# Design review: a helical minibinder for a Complex 1 LYR protein

A tyrosine flanked by leucines and ringed by arginines marks this site on the Complex 1 LYR protein domain-containing protein from Agaricomycetes. The binder is a 67-residue minibinder that meets it with two helices. All structures and outcomes here are computed predictions, and none is measured.

Target sequence: MSGRHSGLQREVLSLYRRALRMVNSKPEPARPKFLLYVRHAFRTQATAVSPRNISAIEHILRRGRRQLEMYEDSKVRDCWVSKEMLQWGVHNPGRRNKHQPPAEIPS

Starting binder: PIDFDDLIILAQREILEFLDAFDEQVDELFRGGSNDDDFREFEREMERRFDRMMRRFERLIRRFRNA

Predicted complex (target, then binder):
């Protein structure tokens, strides 16, 4: 009975693994930008949508899959990151935990 | 009694915490250019923990329906 929610969660994990494989496929100098892009996308979109809104989640996953397919092309060797993504990256645990940022955070 | 909305919120929170739990391992994978065996091992660990989380979640739903 909960299979549809379970299926969406498995799809999120599958897309995340596939995105990490995409980052691993990129030239080493570009990987930090691609990793920042992936982390930013998953965490901001996951919190921007009510978990009740299954249709919105499915739309985000379809759009995310299409973007990932574009980046998986081996001819795509670099990506853009916005100033907002850079600011987010400085603020968030993946990069800042190395020297104790204001990581408490949640609120 | 657990509301359906509460279950959905719990599931989303657990997914986010699940992804966060691997942040340091992800950084290490890309620090030195992981080989394929390291990446496959990481994926197996993620899948194993994900399956445990989903089984726990499904048990909770079953108890909700039985209550």
């Amino acid at each position: 009975m909960s299979g549809r929610h379970s299926g969406l969660q498995r799809e999120v994990l599958s897309l995340y693994r596939r995105a990490l494989r995409m980052v691993n496929s990129k030239p080493e100098p570009a990987r930090p930008k691609f990793l920042l892009y992936v982390r930013h996308a998953f965490r901001t979109q996951a919190t921007a949508v009510s978990p009740r809104n299954i249709s919105a989640i499915e739309h985000i996953l379809r759009r995310g899959r299409r973007q990932l397919e574009m980046y998986e092309d081996s001819k795509v060797r670099d990506c853009w990151v916005s100033k907002e993504m850079l600011q987010w990256g400085v603020h968030n645990p993946g990069r800042r935990n190395k020297h104790q940022p204001p990581a408490e955070i949640p609120s | 009694p657990i509301d359906f909305d509460d279950l959905i919120i719990l599931a989303q929170r657990e997914i986010l915490e699940f992804l966060d739990a691997f942040d340091e391992q992800v950084d290490e994978l890309f620090r030195g250019g992981s080989n394929d065996d390291d990446f496959r091992e990481f994926e197996r660990e993620m899948e194993r923990r994900f399956d445990r989380m989903m089984r726990r979640f499904e048990r909770l739903i079953r108890r909700f329906r039985n209550a």

Substitutions are always in the binder. Each mutant is built on the best design so far and compared with it.

## Q12->R/A21->Y

Incorporating Q12->R/A21->Y is predicted to leave affinity about the same. Binder R12 keeps the glutamine's hydrogen bond to the target A46 backbone and adds one at V49, while Y21 only grazes the target. Binder S34 loses its hydrogen bond to target N24. The starting design stays.

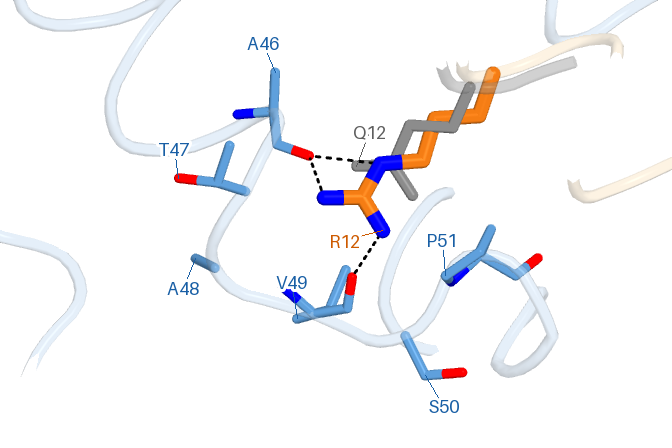
Q12->R near target A46, V49 and P51, with the old side chain gray, the new one orange and target residues blue. These views use one predicted model apiece and draw its polar contacts as dashes; the text counts only contacts that most of the models share.

## D5->G/M54->F

With D5->G/M54->F, predicted affinity is retained. Glycine gives up the salt bridge to target R52, but binder D3 takes it over, perhaps compensating. F54 still lies against target S6 and trades Q9 for R10. Neither substitution is kept.

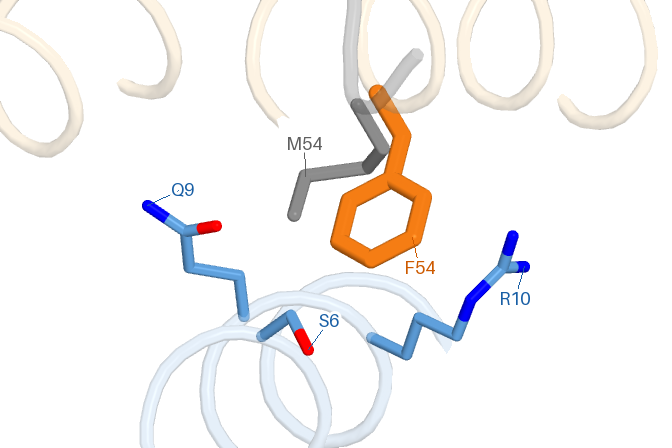
M54->F beside target S6, Q9 and R10.

## E17->A/E47->D/M53->Q

After E17->A/E47->D/M53->Q, the binder is expected to gain affinity. The shorter D47 preserves the salt bridge to target R17, and binder positions 17 and 53 make no steady contact before or after. The contacts do not explain the gain. All three substitutions carry forward.

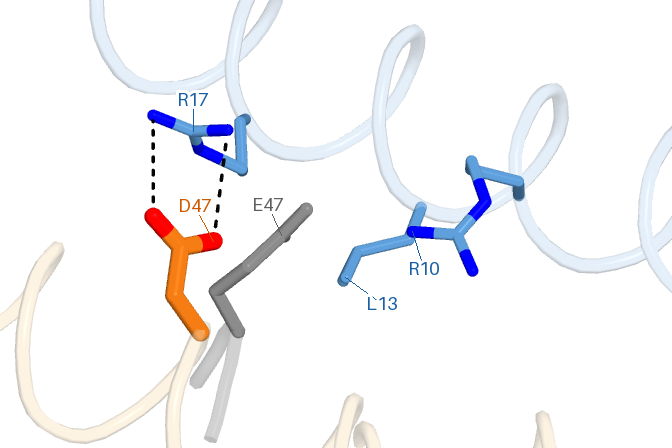
E47->D beside target R10, L13 and R17.

## E43->K/M46->R

Incorporating E43->K/M46->R is predicted to reduce affinity sharply. Beforehand, binder E43 pairs with target R21, and M46 rests on target L13, Y16 and R17. The mutant cannot be placed reliably, but its new positive charges plausibly repel those arginines. It is dropped.

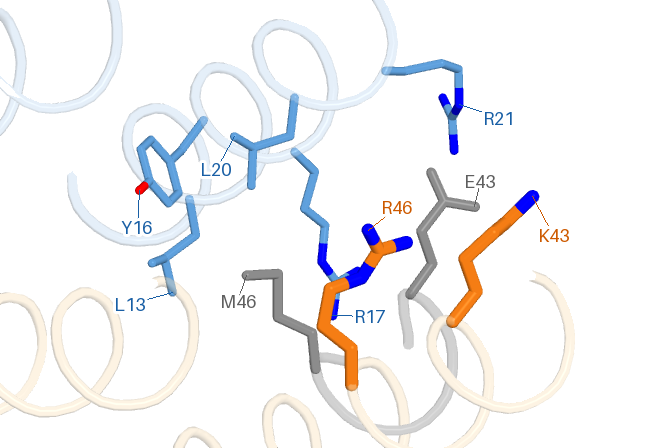
E43->K and M46->R with target L13, Y16, R17 and R21.

## Q12->H/E43->Q/I61->A

With Q12->H/E43->Q/I61->A, predicted affinity falls. The original side chains touch target P51, R21 and H5 respectively, and the mutant's placement is uncertain. Neutralizing the partner of target R21 may contribute, as may lost packing from the smaller alanine. None is kept.

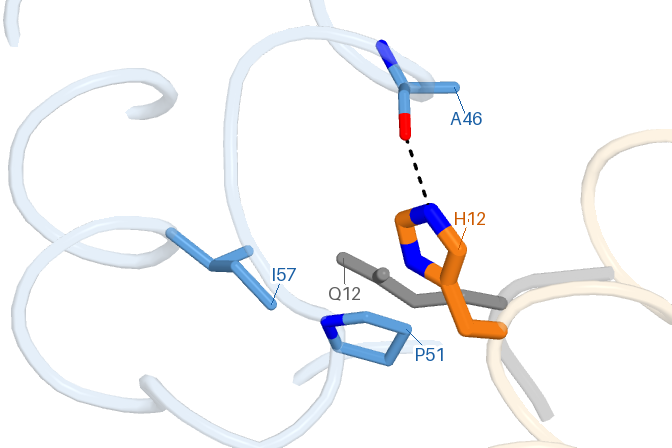
Q12->H with target A46, P51 and I57.

## L19->P/V26->I

After L19->P/V26->I, the binder is expected to lose affinity. Binder L19 normally covers target Y16, and V26 meets target L20 and L35. No dependable arrangement emerges for the mutant. Proline lacks a backbone hydrogen-bond donor and may disrupt the first helix, though isoleucine could also matter. Both are discarded.

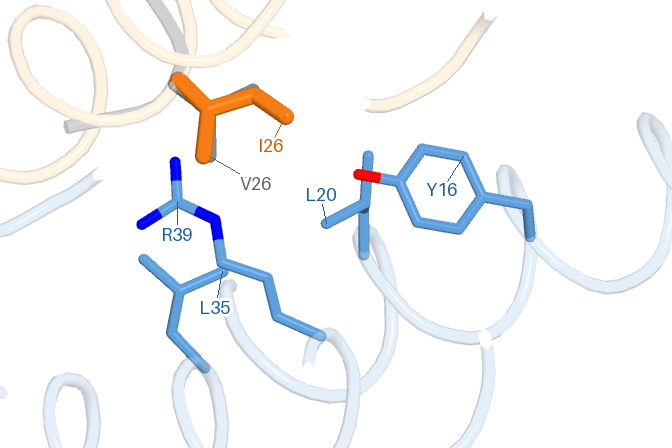
V26->I with target Y16, L20, L35 and R39.

## A21->Y/M46->Y

Incorporating A21->Y/M46->Y is predicted to boost affinity greatly. On the second helix, Y46 keeps methionine's packing against target Y16 and R17 and adds a hydrogen bond to the target L13 backbone. Binder E43 now pairs with target R17 as well as R21. Y21 has no steady contact, so the ring and hydroxyl of Y46 are the likelier cause, though not tested alone. Both carry forward.

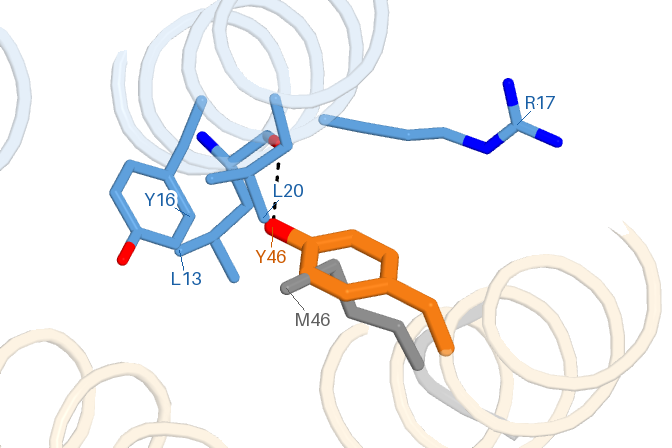
M46->Y among target L13, Y16, R17 and L20.

## Y21->Q/R65->Y

With Y21->Q/R65->Y, predicted affinity holds level. Binder position 21 remains out of steady contact, and Y65 only brushes target S2, to which the arginine hydrogen-bonds. Neither that bond nor the ring at 21 appears essential. The best design so far is unchanged.

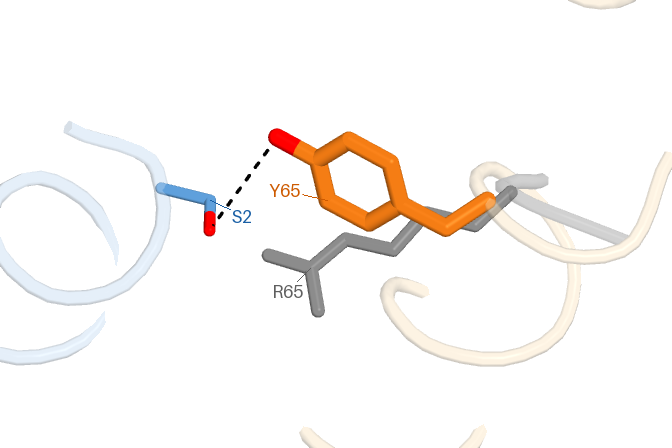
R65->Y beside target S2.

## F30->L/E43->K

After F30->L/E43->K, the binder is expected to show a large loss in affinity. Binder F30 ordinarily spans target L20, V23, N24, R31 and L35, while E43 bridges target R17 and R21. The mutant has no trustworthy placement, but leucine probably covers less of that patch and lysine would oppose the arginines. Both are dropped.

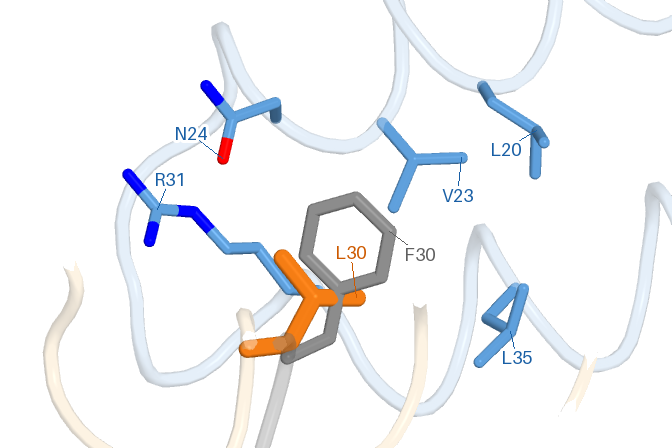
F30->L with target L20, V23, N24, R31 and L35.

## F18->L/E43->L/Y46->K

Incorporating F18->L/E43->L/Y46->K is predicted to cut affinity severely. It removes the ring lying on target L13, the acid between target R17 and R21, and the tyrosine against target Y16. The new contacts are uncertain, and both lost packing and a less complementary charge could contribute. None is kept.

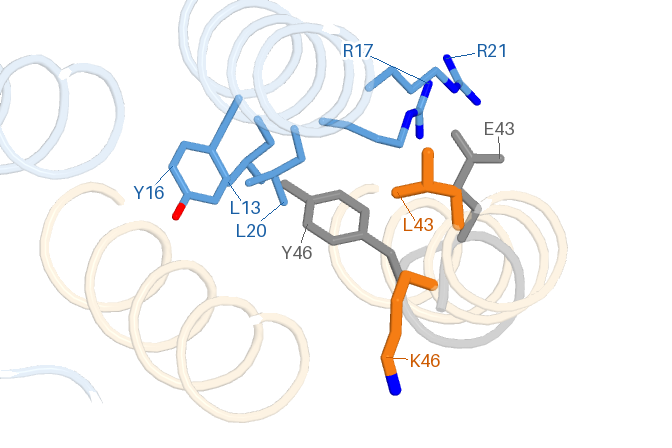
E43->L and Y46->K with target L13, Y16, R17 and R21.

## F18->A/F30->H/E58->R

With F18->A/F30->H/E58->R, predicted affinity drops steeply. A18 no longer reaches target L13, and the more polar H30 keeps only target R31 from the phenylalanine's patch. R58 puts positive charge near target R10, and salt bridges to target R17 and R39 disappear elsewhere. Any of these may be costly, and the mutant is set aside.

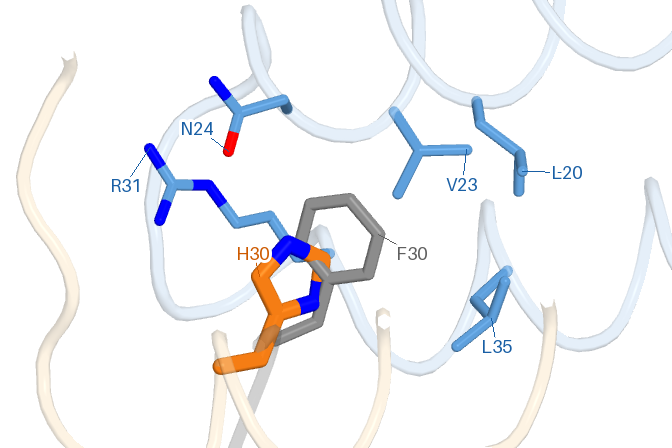
F30->H with target L20, V23, N24, R31 and L35.

## E43->R/M54->H/E58->R

After E43->R/M54->H/E58->R, the binder is expected to bind much more weakly. R43 sits close to target R17 and R21, replacing salt bridges with likely repulsion. H54 gains a hydrogen bond to target R10, and R58 hardly reaches target S6. None carries forward.

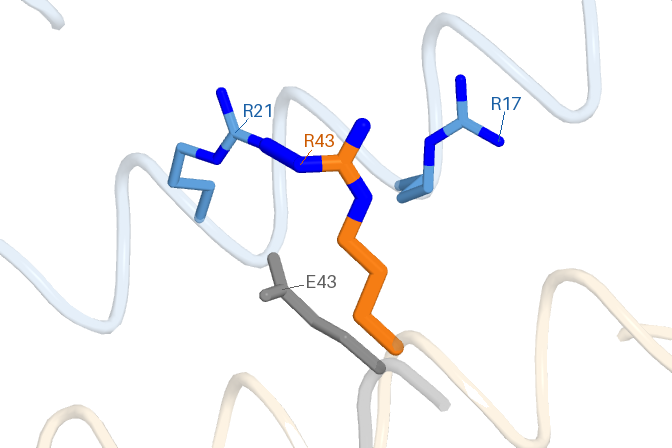
E43->R beside target R17 and R21.

## I8->L/F50->A/M54->V

Incorporating I8->L/F50->A/M54->V is predicted to raise affinity. L8 keeps the contacts with target H5, P51 and R52, A50 still touches target L13, and V54 reaches target S6 and Q9 in addition to R10. Binder Y46 gains packing on target L13, and D23 hydrogen-bonds to target Y16. Smaller side chains may let the second helix settle more snugly. All three are kept.

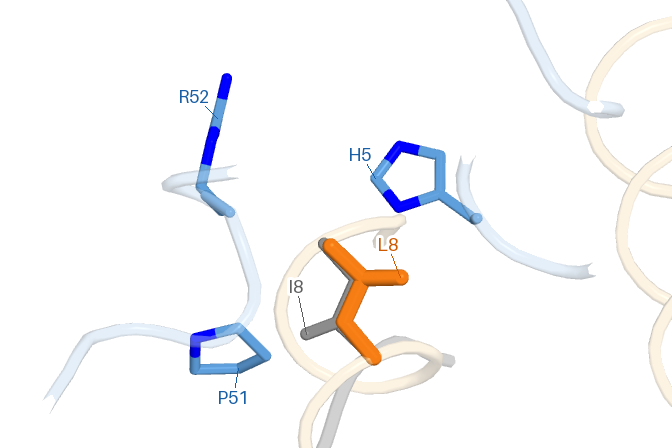
I8->L among target H5, P51 and R52.

## L8->I/F39->Y/R40->K

With L8->I/F39->Y/R40->K, predicted affinity is greatly diminished. I8 loses target R52, and Y39 keeps target N24 but leaves L20 and R21, perhaps because its hydroxyl fits poorly there. K40 removes a like-charge approach to target R21, evidently without making up the difference. The mutant is dropped.

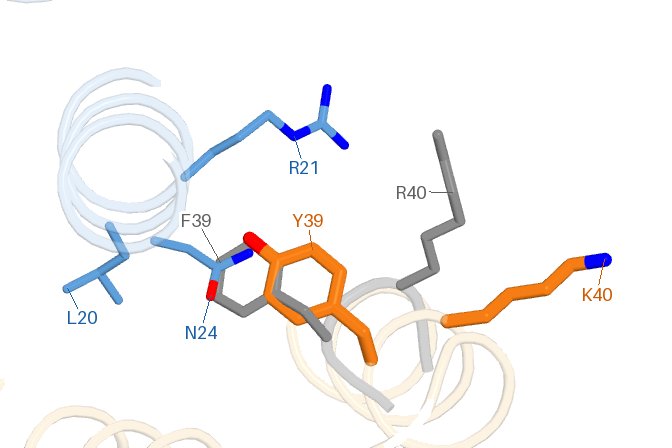
F39->Y and R40->K near target L20, R21 and N24.

## Q12->R/D23->G

After Q12->R/D23->G, the binder is expected to gain affinity. R12 hydrogen-bonds to the backbone of target A46 and V49 and leans on P51. G23 surrenders salt bridges to target R39 and R43 and the hydrogen bond to Y16. The binder shifts, and its L19 gains a backbone hydrogen bond to target Y16 and packing on F42. Since Q12->R brought no gain in its earlier pairing, the benefit may depend on this repositioning. Both carry forward.

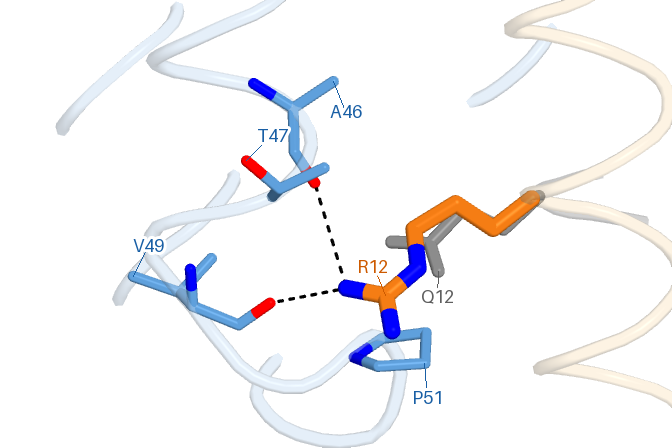
Q12->R near target A46, T47, V49 and P51.

## R12->A/D20->E/E43->W

Incorporating R12->A/D20->E/E43->W is predicted to reduce affinity. A12 still touches target P51 but loses the backbone hydrogen bonds, and E20 loses the salt bridge to target R43. As the binder shifts, W43 lies across target R17, L20 and R21 without pairing charges. The added packing seems a poor exchange for these polar contacts. None is kept.

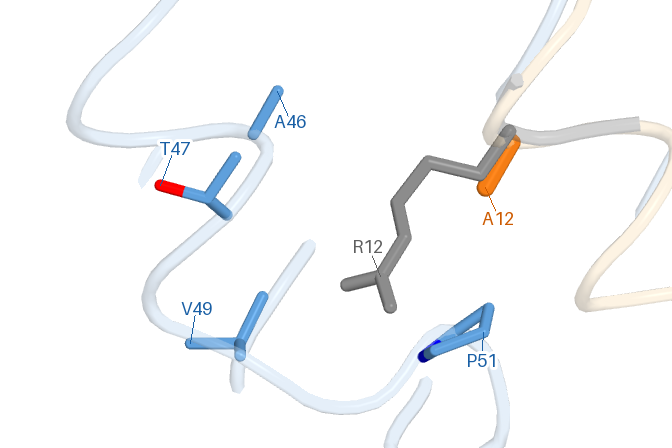
R12->A near target A46, T47, V49 and P51.

## The resulting design and what the target wants

The best design overall carries I8->L/Q12->R/E17->A/A21->Y/D23->G/M46->Y/E47->D/F50->A/M53->Q/M54->V. It is predicted to bind far better than the start, with a confidently modelled interface.

Final binder: PIDFDDLLILARREILAFLDYFGEQVDELFRGGSNDDDFREFEREYDRRADRQVRRFERLIRRFRNA

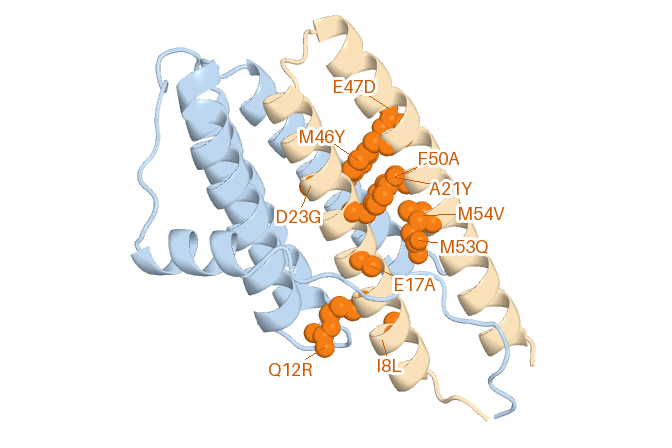
The final complex, with the target pale blue, the binder pale orange and side chains that differ from the start as orange spheres.

The predictions favor a hydrophobic face over target L13, Y16 and L20, built from binder F18, L19, V26, F39, F42 and Y46, with F30 extending it toward target V23. Tyrosine at 46 offers both packing and a hydrogen bond to the target backbone.

Around that face, they favor acids opposite arginines: binder E43 for target R17 and R21, D47 for target R17, and D20 for target R43. Every mutant replacing E43 loses predicted affinity, although each also changes other positions. Leucine at 8 with small side chains at 50 and 54 is favored as a set. So is arginine at 12, reaching the target backbone, with glycine at 23. Binder positions 5, 21 and 65 appear tolerant.

With the same caution about grouped substitutions, the predictions argue against positive charge at binder 43, 46 or 58, proline at 19, and smaller or more polar replacements for the phenylalanines at 18, 30 and 39.